# Interface mutations in an antibody Fv modelled against a Photobacterium DNAase

The site considered here mixes several kinds of chemistry in a small area. Aromatic and aliphatic side chains on the target's strands and helices lie close to acidic and basic groups and to exposed backbone. An antibody must cover the nonpolar surface without leaving the neighbouring polar groups buried and unpaired.

Target, a DNAase from Photobacterium (possibly a single domain): MSEITFHVVRAGTPDIHSHLSRLAEAFVSVHDGDADYSDMLDGIHSGEVSVYHLTGDGVDLTLAGEIVDDAYFIWAVCGRGLRPAIAELSRRVSELGLSALTCGTGKPSAARLYRQALGAVTTHTDEHTNGQQTTWHRLEVVHG

Starting Fv: VH: EVQLVESGGGLVQPKGSLKLSCAASGFTFSANIMNWVRQAPGKGLEWVARIQIKLDDYVTYYADSVKDRFTISRDDSQSMLYLQMNNLKTEDTAMYYCVREKSSYWGQGTSVTVSS VL: DIQMTQSPASLSASVGETVTITCRASGNINGLVAWFQQKQGKSPQLLVYNAYKLADGVPSRFSGSGSGTQYSLKINSLQPEDFGSYYCQHKYDVPRTFGGGTKLEIK

Co-folded model of the target and the binder:
């Protein structure tokens, strides 16, 4: 098994600021990116959105997410080692009794990565009046 | 159907201890942030404590009025939430509610009376 | 800590009237406010979350509004079953403070 350290980054500590700056990249040049980033920050402040820092075995990745219905919704992810990090997150999420990881992205390259590298299924697409799209993805988690 | 059933309330003397339980059913307990909220007789609502999920290392938060005297905990395998109350004071007299953070679903409450 | 100042503390109204209850937060809570109804002898029940979203099963005569530090719960066409106590709560930070409550009595 990979040796990934899964660290919970608490909202009231100084180290969260660098992680939030890192996560802001996920919202650049996408539909409603500034508003979505602000909404994520509100969720982090309220404690409904959690921030994690995953490190080890070539992984250095910051992730923010929250439980929505039967799934773990990923607000943003930035850094290196996505595939092993998502495998570790999937394992932990499955242990909670959740069925899937979910996310949305306005970046076609990220959508392709999620489908082809992670095996996520596109569940729907929102088309915006400015011609941009948001695609939504679901990755079923292995249950034990 | 979501159900939260509190128990363990009763009459206790000042400086005593009591442990409250909340049995959860009808939802995936291990995936839900849980809270305790209390209401003194004839008074308003006061948030008491919160416990995060295992993914968040079960991080806990407490109201200043109960910090260092109360301990919130959970047993995900049995779908149980707990509140250990130590060094009880008369001002802790209240109805105690188990509350699921998502959708703010409330149990029916269990009564705690701290009196000599 | 963010304090919630709720007004009025009590209110009497007739069936069919429209009433408004307000909460002022001591700091900006970005719309992260919930409203609860508590009937005599019962536990509170969620009415509105995120300032304006109705919880499942809540009649459309209830509505929430506001932004920043000021928020309101409005009940249109008041019904006999609406009497009881109402509380706001912010979801912005810990502690999750409640307003002091409003007792609504039907004339």
């Amino acid at each position: 098994m990979s040796e990934i350290t899964f660290h919970v980054v608490r909202a009231g500590t100084p180290d969260i600021h660098s992680h939030l700056s890192r996560l802001a990249e996920a919202f650049v040049s996408v539909h409603d990116g500034d508003a979505d980033y602000s909404d994520m920050l509100d969720g982090i402040h309220s404690g409904e959105v959690s921030v994690y820092h995953l490190t080890g075995d070539g992984v250095d990745l910051t992730l923010a997410g929250e439980i929505v219905d039967d799934a773990y919704f990923i607000w943003a992810v930035c850094g290196r080692g996505l595939r092993p990090a998502i495998a570790e997150l999937s394992r932990r999420v499955s242990e909670l009794g959740l069925s899937a990881l979910t996310c949305g992205t306005g970046k076609p390259s990220a959508a392709r990565l999620y489908r082809q590298a992670l095996g996520a299924v596109t569940t729907h697409t929102d088309e915006h009046t400015n011609g941009q799209q948001t695609t939504w993805h679901r990755l079923e988690v292995v249950h034990g | 159907e979501v159900q939260l059933v509190e128990s363990g309330g009763g009459l206790v003397q000042p400086k005593g201890s009591l442990k409250l339980s909340c049995a959860a059913s009808g939802f995936t307990f291990s995936a839900n942030i849980m809270n305790w909220v209390r209401q003194a007789p004839g008074k308003g609502l006061e948030w008491v404590a919160r416990i995060q999920i295992k993914l968040d290392d079960y991080v806990t938060y407490y109201a200043d009025s109960v910090k260092d005297r109360f301990t919130i905990s959970r047993d995900d395998s049995q779908s149980m939430l707990y509140l250990q109350m130590n060094n009880l004071k008369t001002e802790d007299t209240a109805m105690y509610y188990c509350v699921r953070e998502k959708s703010s679903y409330w149990g029916q409450g269990t009564s705690v009376t701290v009196s000599s | 800590d963010i304090q919630m100042t709720q007004s009025p503390a009590s209110l009497s109204a007739s069936v069919g009237e429209t009433v408004t209850i307000t909460c002022r937060a001591s700091g900006n809570i970005n719309g992260l406010v919930a409203w609860f109804q508590q009937k005599q002898g019962k536990s509170p029940q969620l009415l509105v979350y995120n300032a304006y979203k109705l919880a499942d099963g809540v009649p459309s005569r209830f509505s929430g509004s506001g932004s920043g530090t000021q928020y309101s719960l409005k009940i249109n066409s008041l019904q006999p079953e609406d009497f009881g106590s109402y509380y706001c709560q912010h979801k912005y930070d810990v502690p999750r403070t409640f307003g002091g409550g409003t007792k609504l009595e039907i004339k």

All structures and outcomes are computed, and none has experimental support. Heavy- and light-chain residues carry the prefixes H: and L:, while target residues have none. Numbering is sequential along each chain. Each variant is built on and compared with the template, the best design up to that point.

## Variant 1: H:I53Y + H:L55Y + L:R96L

Benchmarked against the starting template, H:I53Y + H:L55Y + L:R96L ranks far lower for predicted binding. In the template, H:I53 of CDR-H2 lies against I67 and L96, and H:L55 nestles among F6, Y52, Y72, L89, R92 and L96. L:R96 of CDR-L3 hydrogen-bonds to the S46 backbone. The variant cannot be placed reliably, so its contacts are unknown, though the tyrosines may be too bulky for this hydrophobic pocket.

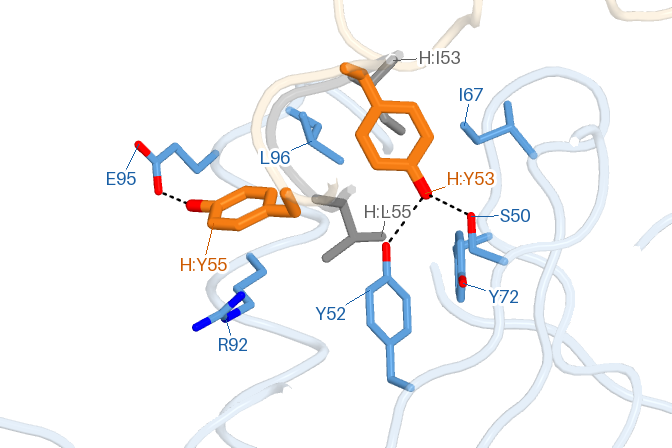
H:L55Y and H:I53Y near Y52, I67, Y72 and L96, with old side chains gray, new ones orange and target residues blue. Each close-up shows one of several predicted models, with close polar atoms joined by dashes; a bond that most other predictions lack is treated as absent in the text.

## Variant 2: H:I33T + H:D56L + L:K91Q

Introducing H:I33T + H:D56L + L:K91Q gives a steep decline in predicted binding. Again no dependable pose emerges. In the template, H:I33 and L:K91 only graze G47 and S46, respectively, whereas H:D56 hydrogen-bonds to S50 and Y52. Leucine cannot pair with those hydroxyls, making H:D56L the likeliest cause.

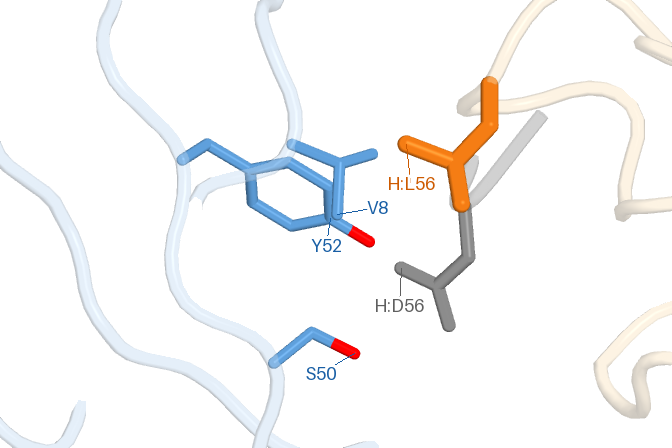
H:D56L beside V8, S50 and Y52.

## Variant 3: H:L55M + L:L32P

When H:L55M + L:L32P is applied, contact with the target should weaken greatly. Methionine retains the pocket contacts of H:L55 except L89. In CDR-L1, proline gives up the contact of L:L32 with D42, nearby L:N30 stops resting against D42, and H:R50 loses its bond to the G47 backbone. Proline may distort the loop, although a cost from the more flexible methionine cannot be excluded.

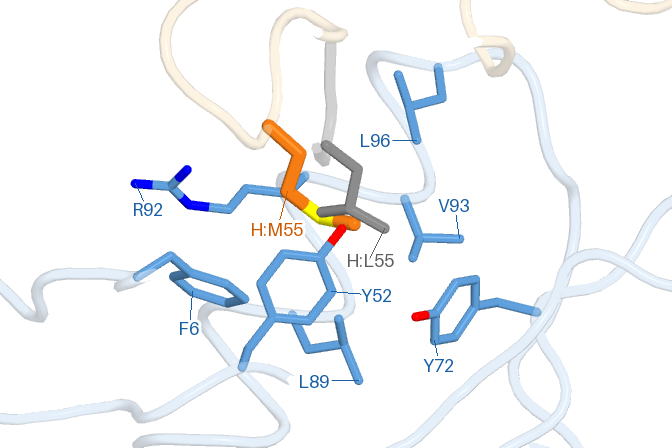
H:L55M among F6, Y52, Y72, L89, R92 and L96.

## Variant 4: H:T28L + L:N30A

For H:T28L + L:N30A, the direction of predicted binding is upward. Leucine in CDR-H1 meets G97 as threonine does, but offers this target loop more nonpolar surface. L:A30 gives up the asparagine's hydrogen bond to D42, which is evidently dispensable. The contacts do not clearly explain the gain. Both mutations enter the template.

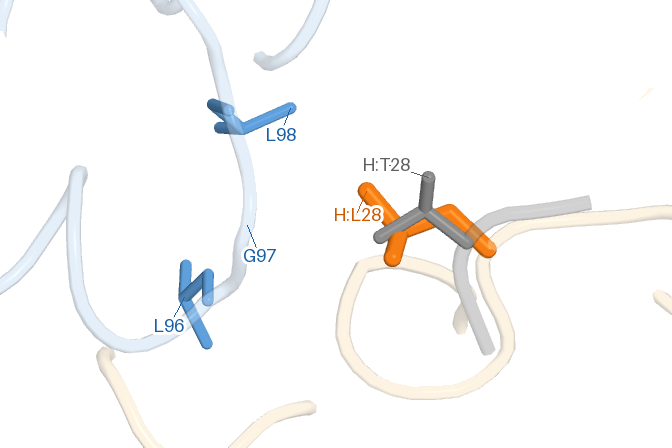
H:T28L beside L96, G97 and L98.

## Variant 5: H:S30A + H:Q52H + L:D93G

The modelled outcome of H:S30A + H:Q52H + L:D93G for engagement of the target is an improvement. The heavy-chain mutations remove hydrogen bonds to the backbones of L96 and G47, respectively, and H:R50 also releases G47. Where L:D93 only brushes H45, L:G93 forms a backbone-to-backbone hydrogen bond with it. L:Y92 trades its backbone bond with S46 for a bond to H45. Glycine plausibly lets CDR-L3 settle closer to this helix, though its effect is not isolated. All three mutations are carried forward.

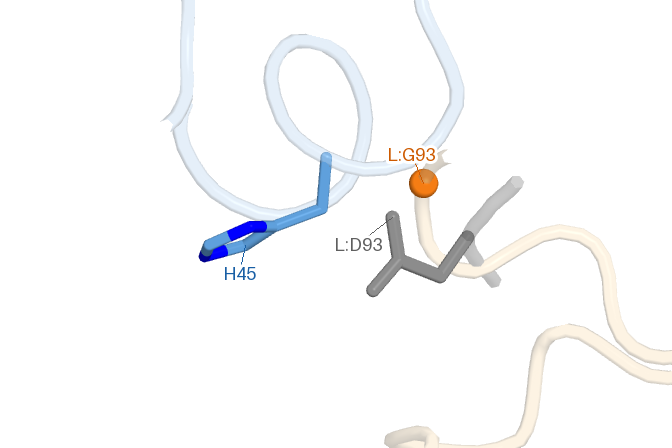
L:D93G next to H45.

## Variant 6: H:D57E + H:E101L + L:L32Q

In terms of predicted binding, H:D57E + H:E101L + L:L32Q is a step backward from the template. H:E57 keeps the aspartate's contact with V8, and position H:101 of CDR-H3 swaps a marginal contact with S46 for one with E48. L:Q32 stays against D42 and bonds to its backbone, while H:K102 gains a bond to the I67 backbone. L:Y92 loses its bond to H45, but these changes offer no clear cause for the decline.

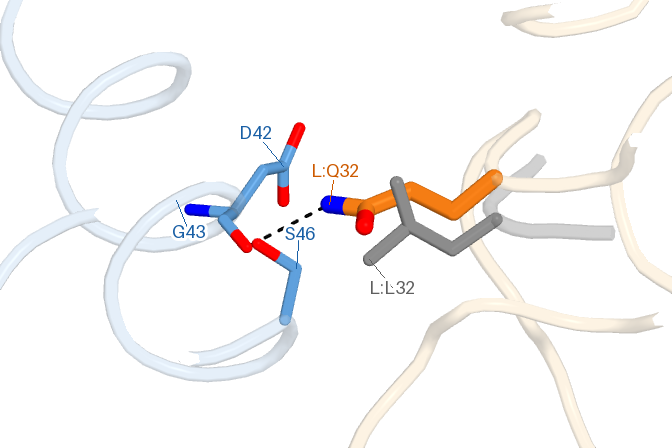
L:L32Q near D42, G43 and S46.

## Variant 7: H:L28H + H:A30Y

Measured against the template by prediction, H:L28H + H:A30Y ranks far lower for binding. Histidine loses the leucine's contacts with G97 and L98, and position H:30 moves from the edge of L96 to the edge of I67. The pose shifts, bringing H:K54 against L96 and H:Y61 against R10, but breaking the H:K54–E95 salt bridge, the H:D57–V8 contact and the L:Y92–H45 bond. The new rings probably fit poorly in the original orientation.

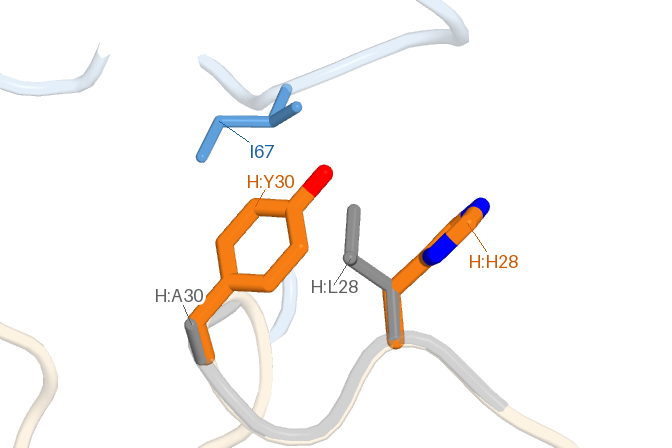
H:L28H and H:A30Y with I67, the old binder superposed on the new pose.

## Variant 8: H:K54R + L:L32Q

Introducing H:K54R + L:L32Q produces essentially no shift in predicted binding. Arginine preserves the lysine's salt bridge with E95. Glutamine replaces the leucine's nonpolar contact at D42 with a hydrogen bond to its backbone, and H:L55 picks up L89. These look like even exchanges, suggesting that L:L32Q alone does not account for variant 6. The template is unchanged.

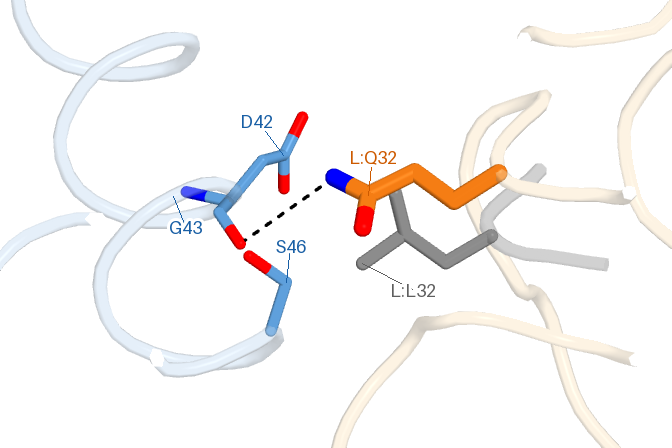
L:L32Q alongside D42, G43 and S46.

## Variant 9: H:A30K + H:I33T + L:Y92F

With H:A30K + H:I33T + L:Y92F, contact with the target should persist largely unchanged. H:K30 lies more fully against L96 than alanine does and bonds to the E95 backbone, while H:T33 loses a faint contact with G47. L:F92 keeps a ring against H45 but cannot form the tyrosine's hydrogen bond. Either these changes offset one another or each matters little, and none is retained.

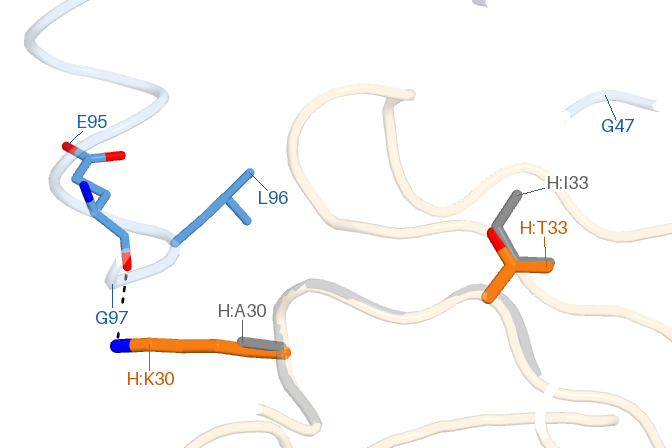
H:A30K and H:I33T near G47, E95, L96 and G97.

## Variant 10: L:Y92L + L:G93S

Predicted binding moves sharply downward with L:Y92L + L:G93S. Leucine hardly reaches H45, which the tyrosine both covers and hydrogen-bonds, and serine loses the glycine's backbone bond to the same residue. Since variant 9 tolerates losing the tyrosine hydroxyl, the ring, the glycine or both appear to be what holds H45.

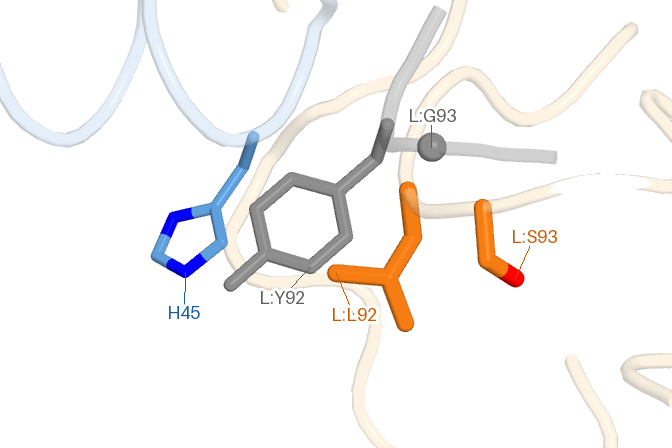
L:Y92L and L:G93S facing H45.

## Variant 11: H:R50Y + H:E101L + L:G93Q

The computed outcome of H:R50Y + H:E101L + L:G93Q for target engagement is a loss. H:Y50 lacks the arginine's bond to the S46 backbone, H:L101 finds no steady partner, and L:Q93 forfeits the backbone bond to H45. The H:L28–G97, H:D57–V8 and L:Y92–H45 hydrogen-bonding or packing interactions also lapse. New contacts of H:A31 with L98, H:H52 with G47 and H:K102 with E66 do not compensate. As in variant 10, a side chain at L:93 may hinder close approach.

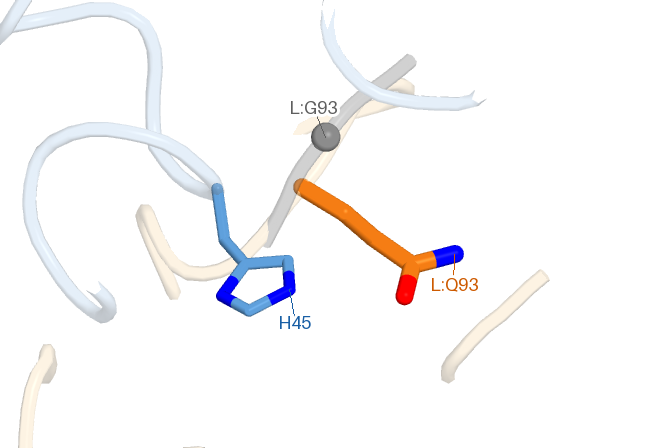
L:G93Q beside H45.

## Variant 12: H:I53M + H:L55R + L:L32V

For predicted binding, H:I53M + H:L55R + L:L32V is a large step backward. The Fv adopts a different pose. H:R55 leaves the pocket for H124 and W136, H:M53 loses the isoleucine's light contacts with I67 and L96, and position L:32 moves from D42 to I67. A long cation is probably unwelcome in a mostly nonpolar pocket bordered by R92.

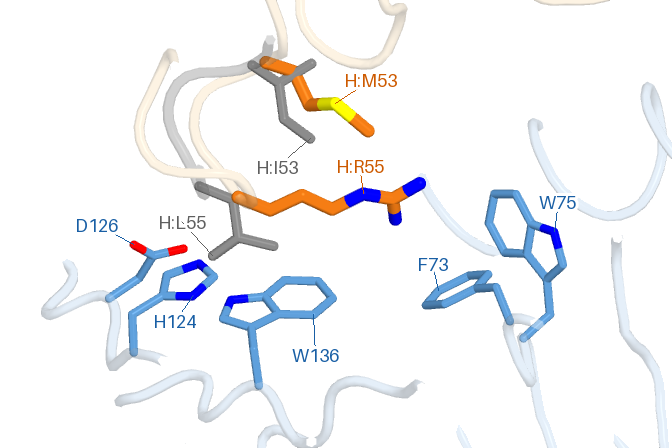
H:L55R and H:I53M with F73, W75, H124 and W136, the old binder superposed on the new pose.

## Variant 13: H:A31L + L:A30S + L:Y52D

Compared with the template, H:A31L + L:A30S + L:Y52D ranks about equally for predicted binding. H:L31 presses against I67 and L96, which alanine only skims, and H:Y61 gains R10. However, H:L28 loses G97 and the H:K54–E95 salt bridge breaks, so gains and losses may cancel. Position L:30 remains marginal at D42, and L:52 has no steady contact in either form. The template stays.

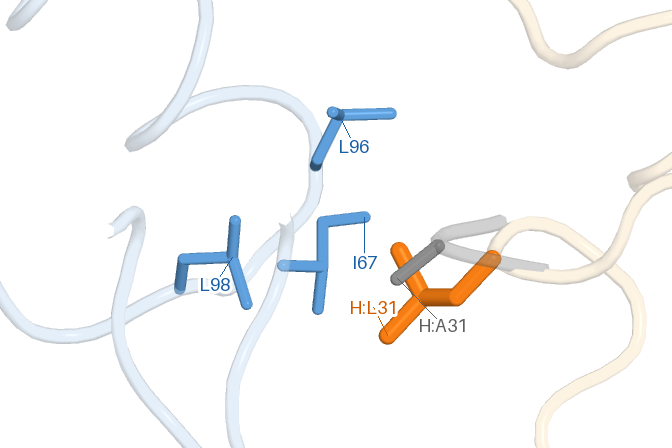
H:A31L near I67, L96 and L98.

## Variant 14: H:D57F + L:Y92R

Introducing H:D57F + L:Y92R brings a decline in predicted binding. Phenylalanine adds F6 to the aspartate's contact with V8. Arginine still lies against H45, but without the tyrosine's ring or hydrogen bond. The added nonpolar contact looks favorable, so L:Y92R is the more likely liability, although neither mutation is tested alone.

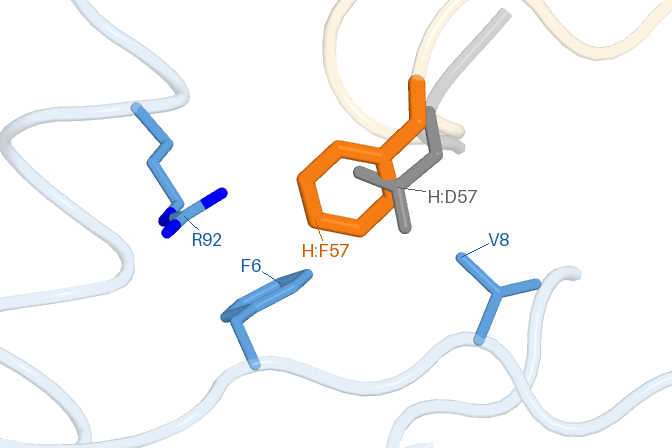
H:D57F near F6, V8 and R92.

## Variant 15: H:D57Y + H:E101L + L:R96S

When H:D57Y + H:E101L + L:R96S is applied, contact with the target should strengthen. H:Y57 keeps V8 and adds hydrogen bonds to R92 and the F6 backbone. H:L101 rests against E48, removing a carboxylate from an acidic neighbourhood, and H:K102 gains a salt bridge with E66 and a bond to the I67 backbone. These gains apparently outweigh the lost L:R96–S46 and L:Y92–H45 hydrogen bonds. Because H:E101L also occurs in variants 6 and 11, it does not guarantee improvement. All three mutations join the template.

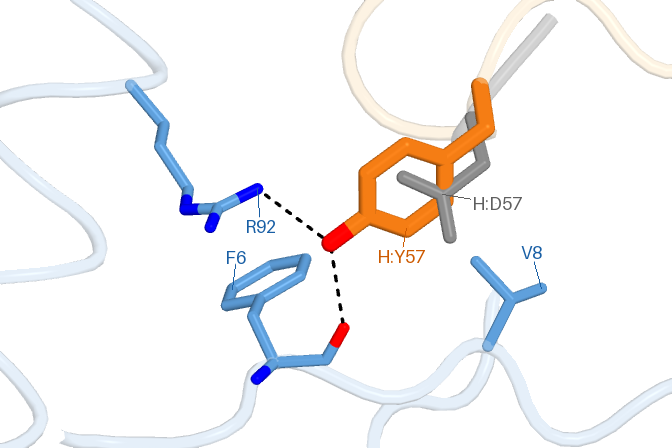
H:D57Y beside F6, V8 and R92.

## Variant 16: H:L28T + H:Y57E + L:K91Q

The direction of predicted binding for H:L28T + H:Y57E + L:K91Q is downward. H:T28 loses G97 and L98 and only grazes L96. H:E57 keeps V8 but neither of the tyrosine's bonding partners, while position L:91 remains peripheral. H:K102 switches from E66 and I67 to E48, and L:L32 leaves H45, although L:Y92 regains its bond there. The result is consistent with useful roles for H:L28 and H:Y57.

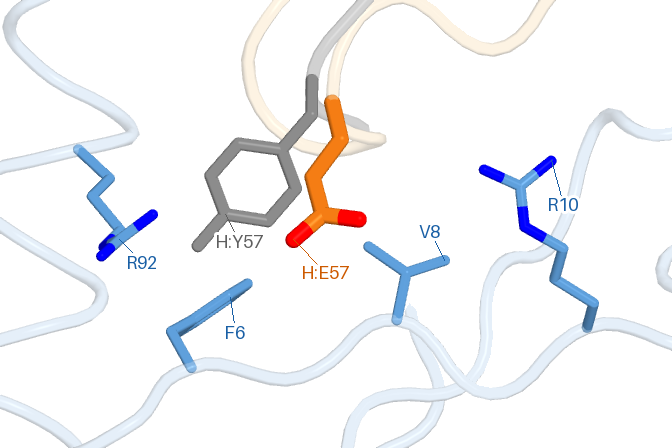
H:Y57E near F6, V8, R10 and R92.

## Final design

Variant 15 is the best overall, with a confidently modelled interface and predicted binding far above that of the starting Fv. It carries H:T28L + H:S30A + H:Q52H + H:D57Y + H:E101L + L:N30A + L:D93G + L:R96S.

Final Fv: VH: EVQLVESGGGLVQPKGSLKLSCAASGFLFAANIMNWVRQAPGKGLEWVARIHIKLDYYVTYYADSVKDRFTISRDDSQSMLYLQMNNLKTEDTAMYYCVRLKSSYWGQGTSVTVSS VL: DIQMTQSPASLSASVGETVTITCRASGNIAGLVAWFQQKQGKSPQLLVYNAYKLADGVPSRFSGSGSGTQYSLKINSLQPEDFGSYYCQHKYGVPSTFGGGTKLEIK

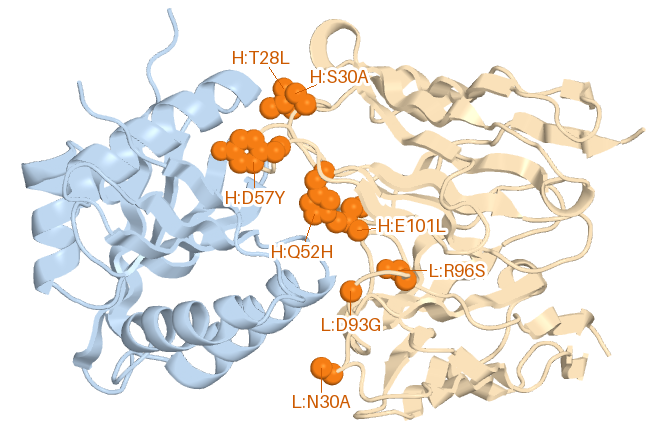
The final complex, with the target pale blue, the binder pale orange and side chains that differ from the start as orange spheres.

## What the target wants

These preferences are inferred from mutations made in combination. The predictions favor a CDR-H2 with leucine at H:55 in the pocket lined by F6, Y52, Y72, R92 and L96. Around it they favor aspartate at H:56 for Y52, tyrosine at H:57 for V8, R92 and the F6 backbone, and lysine or arginine at H:54 for E95.

At H45, they favor an aromatic ring at L:92 followed by glycine at L:93, with leucine or glutamine at L:32 against D42. Leucine at H:28 covers G97 and L98, and H:R50 bonds to the S46 backbone. Leucine at H:101 and lysine at H:102 suit the acidic patch of E48 and E66.

The predictions disfavor variants that replace H:L55, put a nonpolar residue at H:56 or glutamate at H:57, or add rings at H:28 and H:30 together. They also disfavor those with proline at L:32, a nonaromatic residue at L:92, or serine or glutamine in place of L:G93.